Student: The target is an XRE family transcriptional regulator from Coriobacteriales, or possibly one domain of it: MPGLKEVRTSKAAEAKQFTVKAMADVLGVSEPTYRKFEADPDRLTLAQAKTLAKHLGCRVEDLFYLPVNVS

The starting binder is this nanobody: QVQLQESGGGLVQAGGSLRLSCAASGTIFKILAAGWYRQAPGKERELVAGISFYGSTNYADSVKGRFTISRDNAKNTVYLQMNSLKPEDTAVYYCAVKVFLPGRSRPFSSYWGQGTQVTVSS

Where do they meet?

Tutor: The nanobody's CDR3 loop lies over target D42 and a hydrophobic patch around L46 and F64. CDR1 and CDR2 meet the target between R59 and Y65, while framework residues cover its tail, L66 to V70. Numbering is sequential along each chain, not an antibody scheme. All structures and outcomes here are computed predictions, not measurements.

Student: Briefly, what does binder substitution F108→G do to binding? F108 rests against target D42, L44, L46, A49, V60 and F64.

Tutor: It greatly impairs predicted binding. No reliable pose emerges, probably because glycine leaves that patch unfilled. The starting design remains the baseline, which changes only when a candidate beats it.

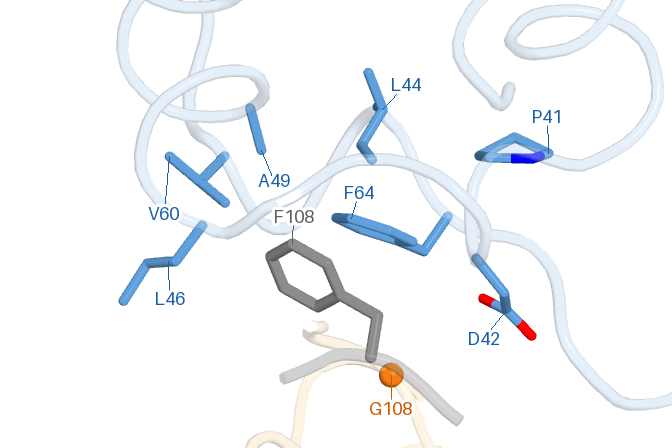
F108→G near target L46, V60 and F64, with the old side chain gray, the new orange and target residues blue. Dashes in these pictures mark polar contacts in a single prediction; the text follows the consensus of the predictions, so the two can differ.

Student: Binder L32 touches target F64, and binder F53 touches target E61. With L32→K and F53→L, would it lose grip?

Tutor: Yes, its modelled grip loosens sharply, with no dependable placement. Charge beside a hydrophobic ring or loss of an aromatic contact could be responsible.

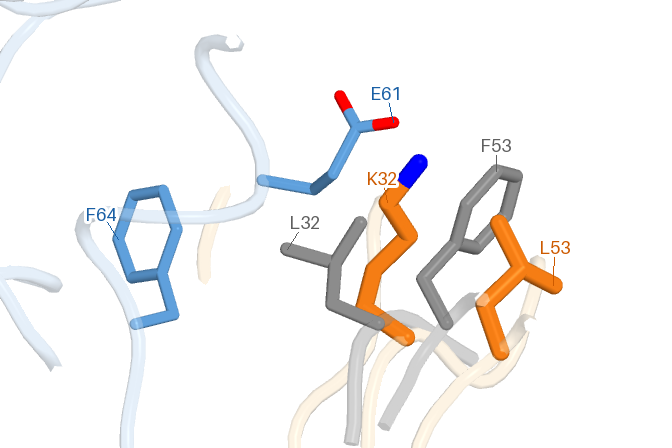
L32→K and F53→L near target E61 and F64.

Student: Binder P107 leans on target L46. Would P107→F hurt how it sticks?

Tutor: Yes, it's predicted to hurt badly, leaving the pose uncertain. Proline's rigid ring may shape CDR3 in a way phenylalanine cannot.

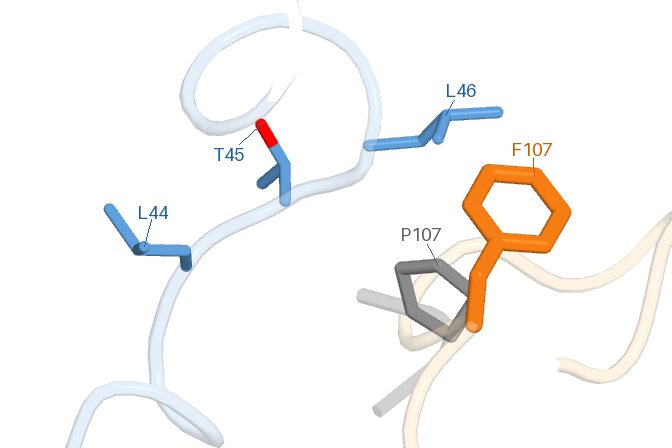
P107→F beside target L44, T45 and L46.

Student: Binder K98 forms a salt bridge with target D42 and lies against F64, Y65 and L66. K98→R and binding?

Tutor: No real predicted effect, so lysine stays. Arginine pairs with target D40 and D42, touches F64 and hydrogen-bonds to the Y65 backbone. Those polar gains may offset lost packing on Y65 and L66.

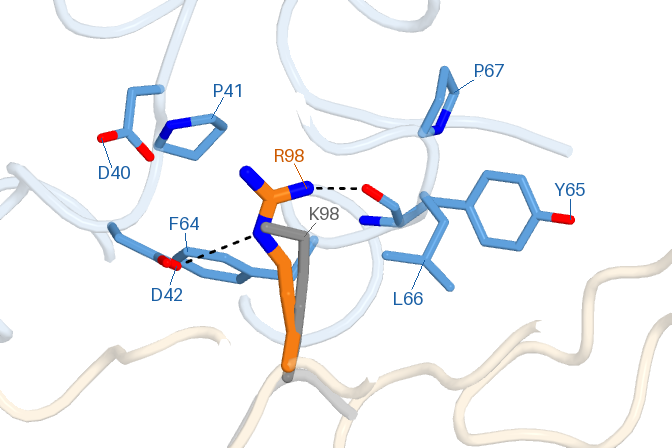
K98→R among target D40, D42, F64 and Y65.

Student: Binder A33 and P107 touch target Y65 and L46, respectively. Would A33→I with P107→Y loosen the grip?

Tutor: Yes, severely in the prediction, which settles on no clear pose. Either larger side chain might crowd the interface.

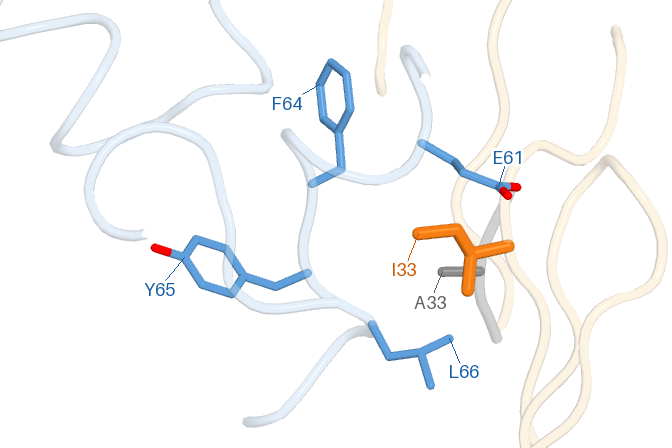
A33→I near target F64, Y65 and L66.

Student: Binder S109 grazes target D42, while S110 hydrogen-bonds to it through backbone and side chain. Would S109→G with S110→N hurt?

Tutor: Yes, it's expected to hurt a lot. G109 still grazes D42 and N110 bonds to it, but the backbone bond disappears. That loss, or a floppier loop, may outweigh contacts gained elsewhere.

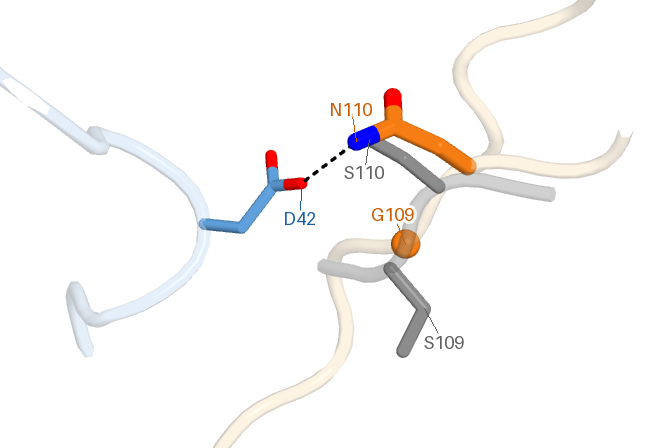
S109→G and S110→N beside target D42.

Student: Binder Y54 lies against target R59 and E61, hydrogen-bonding to the latter, and binder F100 touches target L46. What about Y54→L with F100→N?

Tutor: Predicted binding falls steeply. L54 keeps only R59, N100 has no stable contact, and binder S52 leaves target Y65. Lost packing and hydrogen bonding plausibly contribute, but neither substitution can be singled out.

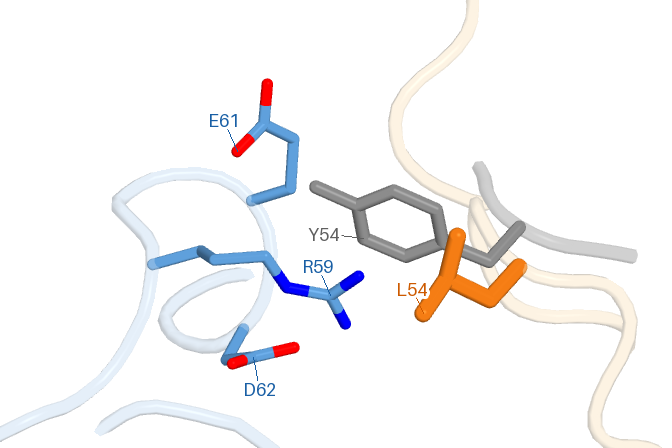
Y54→L near target R59, E61 and D62.

Student: Binder S105 shares a backbone hydrogen bond with target L46. If S105→T accompanies Y54→W, beside target R59 and E61, would the grip loosen?

Tutor: No, it's predicted to tighten, and both substitutions enter the baseline. W54 touches R59 and E61 and shifts its hydrogen bond to target D62. T105 keeps the backbone bond and adds packing on target T45, perhaps through its extra methyl. Either change could explain the gain, despite binder S52 losing target Y65.

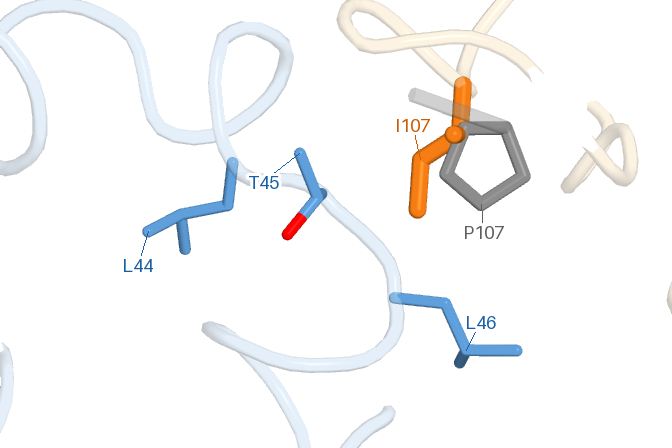
P107→I beside target L44, T45 and L46.

Student: One candidate belongs just before that pair, and is compared with the starting design. Would P107→I, at the binder proline touching target L46, hurt?

Tutor: Yes, it's predicted to hurt greatly, with no trustworthy pose, so it isn't kept. Hydrophobicity alone apparently cannot replace proline's shape. From here, the baseline carries W54 and T105.

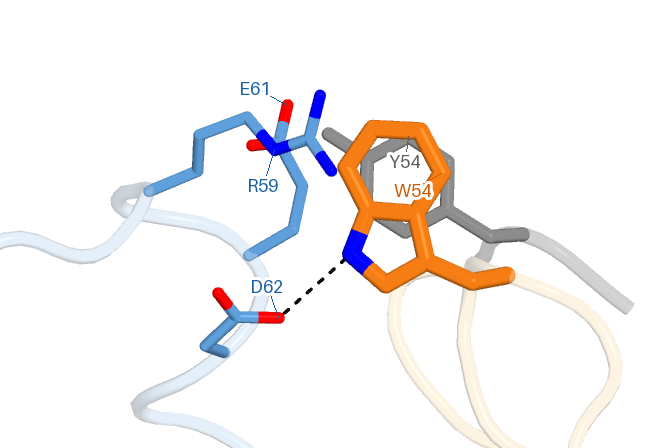
Y54→W near target R59, E61 and D62.

Student: Binder W54 now contacts target R59, E61 and D62. W54→S and binding?

Tutor: Essentially no predicted effect, so tryptophan stays. Serine makes no lasting contact, while binder A96 picks up target L66. This suggests the tryptophan's contacts are dispensable, and that T105 may matter more in the earlier gain.

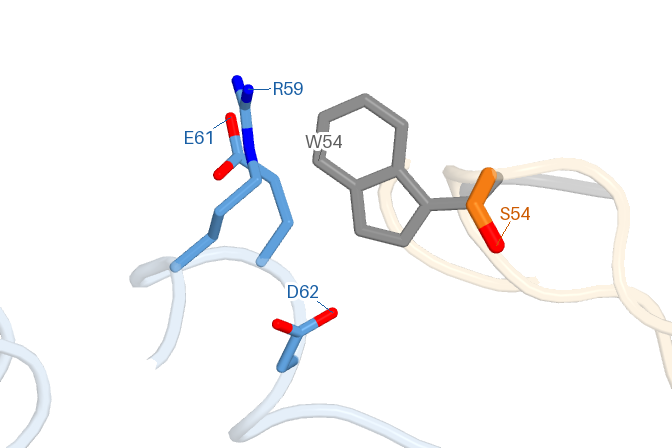
W54→S near target R59, E61 and D62.

Student: Would P107→Y alone, at the binder's contact with target L46, cost grip?

Tutor: Yes, the computed grip is far looser. Tyrosine still touches L46, but binder T105 loses target T45 and L46, and binder R106 loses its bond to the target R43 backbone. Proline seems to position its neighbours.

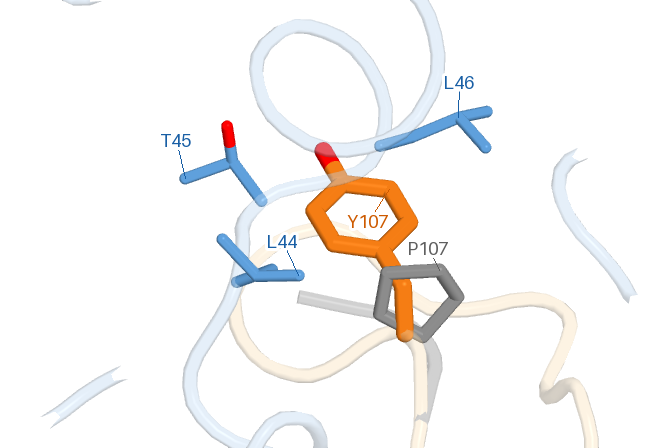
P107→Y beside target L44, T45 and L46.

Student: Binder F108 fills the patch around target L46, V60 and F64. Would F108→D hurt?

Tutor: Yes, heavy damage is predicted, and no convincing pose remains. Aspartate probably fits poorly because it brings negative charge among hydrophobic residues and near target D42.

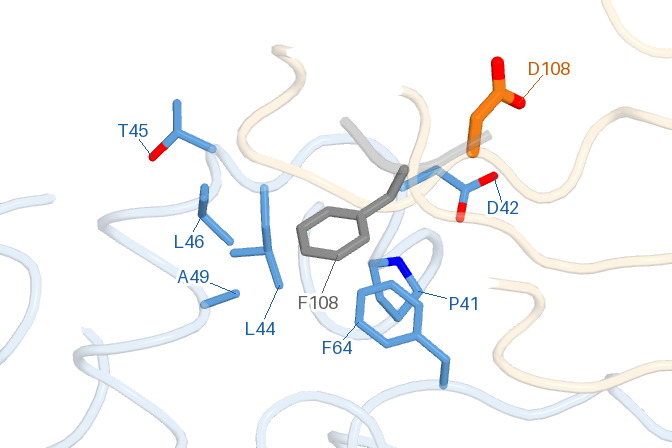
F108→D laid onto the baseline's pose, near target D42, L46 and F64.

Student: Binder S109 only brushes target D42. How does S109→I affect binding?

Tutor: It impairs predicted binding. Isoleucine also just brushes D42, while binder R106 gains packing on target R43 and binder Y37 loses target L66. These contacts don't clearly explain the drop.

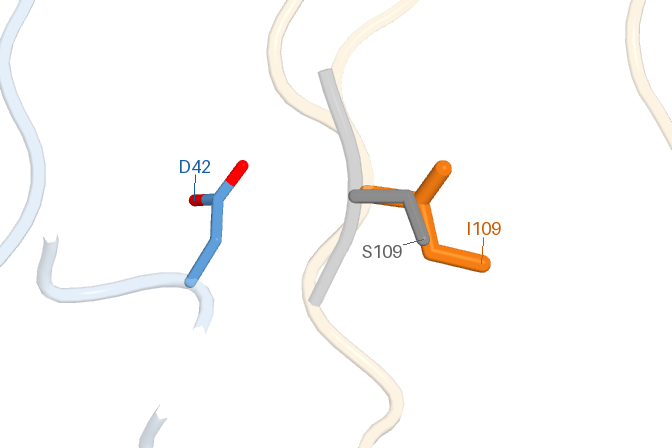
S109→I beside target D42.

Student: Binder S56 hardly reaches target M1. Would the S56→T candidate lose grip?

Tutor: No, its modelled grip stays about the same, and serine is kept. Threonine is equally peripheral, which likely explains it.

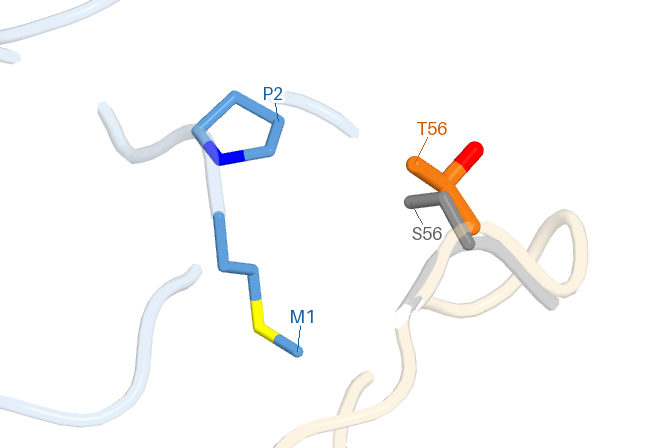
S56→T near target M1 and P2.

Student: Binder F100 sits against target L46. Would F100→M hurt how it sticks?

Tutor: No, it's actually predicted to help, and M100 joins the baseline. Methionine only skims target L46 and V60, so the contacts don't explain the gain. A flexible side chain may simply be easier to accommodate.

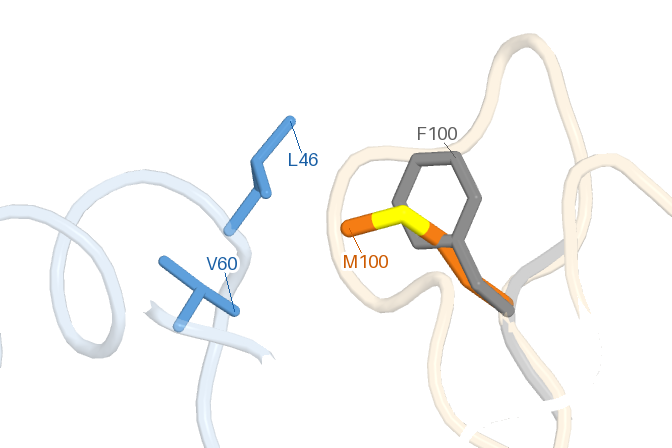
F100→M near target L46 and V60.

Student: Binder G35 grazes target L66, while binder W54 touches target R59 and bonds to D62. G35→W with W54→K, and binding?

Tutor: Much weaker, by prediction. K54 forms a salt bridge with D62, and W35 presses on target Y65 through V68. Binder Y37 switches its hydrogen bond from the target's P67 backbone to V68, and binder K98 loses target Y65. The bulk may displace the target's tail, though neither substitution is isolated.

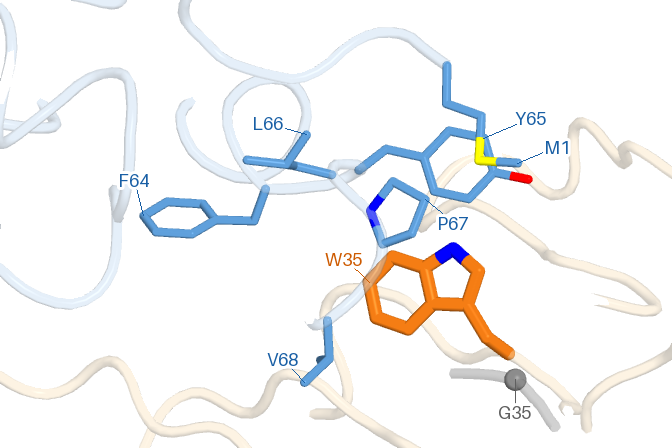
G35→W near target Y65, L66, P67 and V68.

Student: Binder A34 skims target L66, and binder K98 holds target D42, F64, Y65 and L66. Would A34→L with K98→S loosen the grip?

Tutor: Yes, a large loss is predicted. L34 still skims L66, but S98 loses the salt bridge and only brushes F64 and L66. The pose shifts, separating binder A33 from target Y65 and breaking binder W54's bond to target D62. Losing lysine is a plausible cause, though leucine may contribute.

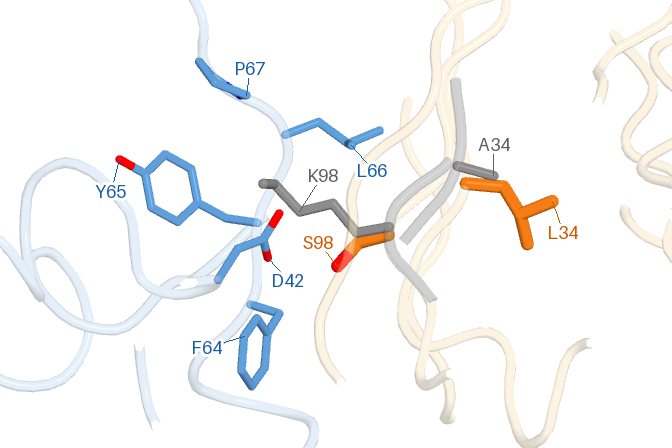
A34→L and K98→S near target D42, F64, Y65 and L66.

Student: Would F108→L hurt, where the binder's ring meets the patch around target L46 and F64?

Tutor: Yes, it's predicted to hurt severely, and the pose is unresolved. Leucine is hydrophobic, so the patch seems to need phenylalanine's size and flat shape as well.

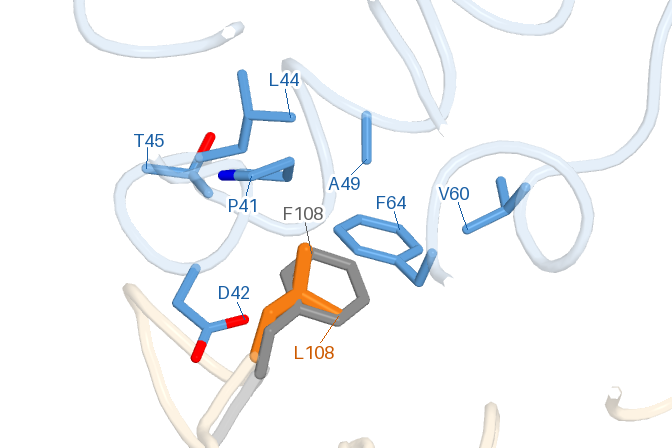
F108→L near target L44, A49, V60 and F64.

Student: Which design comes out best overall?

Tutor: The one carrying Y54→W, F100→M and S105→T. It is predicted to bind better than the start, with moderate confidence in its interface: QVQLQESGGGLVQAGGSLRLSCAASGTIFKILAAGWYRQAPGKERELVAGISFWGSTNYADSVKGRFTISRDNAKNTVYLQMNSLKPEDTAVYYCAVKVMLPGRTRPFSSYWGQGTQVTVSS

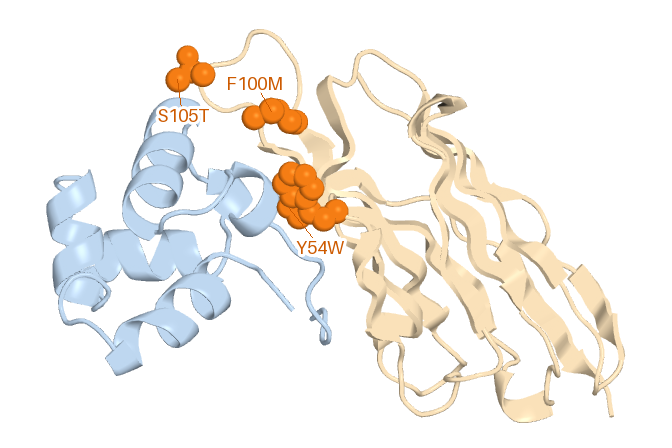
The final complex, target pale blue and binder pale orange, with side chains that differ from the start as orange spheres.

Student: What does this target want from a binder?

Tutor: The predictions favor a CDR3 with phenylalanine at 108 to fill the hydrophobic patch and proline at 107, probably to shape the loop. Opposite target D42, they favor a long positive side chain at binder 98, lysine or arginine, and keeping serines at 109 and 110. Methionine is preferred to phenylalanine at 100, and threonine looks useful at 105. Position 54 accepts tryptophan or serine, and 56 accepts serine or threonine.

Binder K30 pairs with target E61, and framework Y37, L47 and W112 hold the target's tail, though no candidate varies them. The predictions argue most clearly against replacing binder P107 or F108. Less certainly, because those substitutions come in pairs, they disfavor charge at 32, added bulk at 33 to 35 and a short side chain at 98.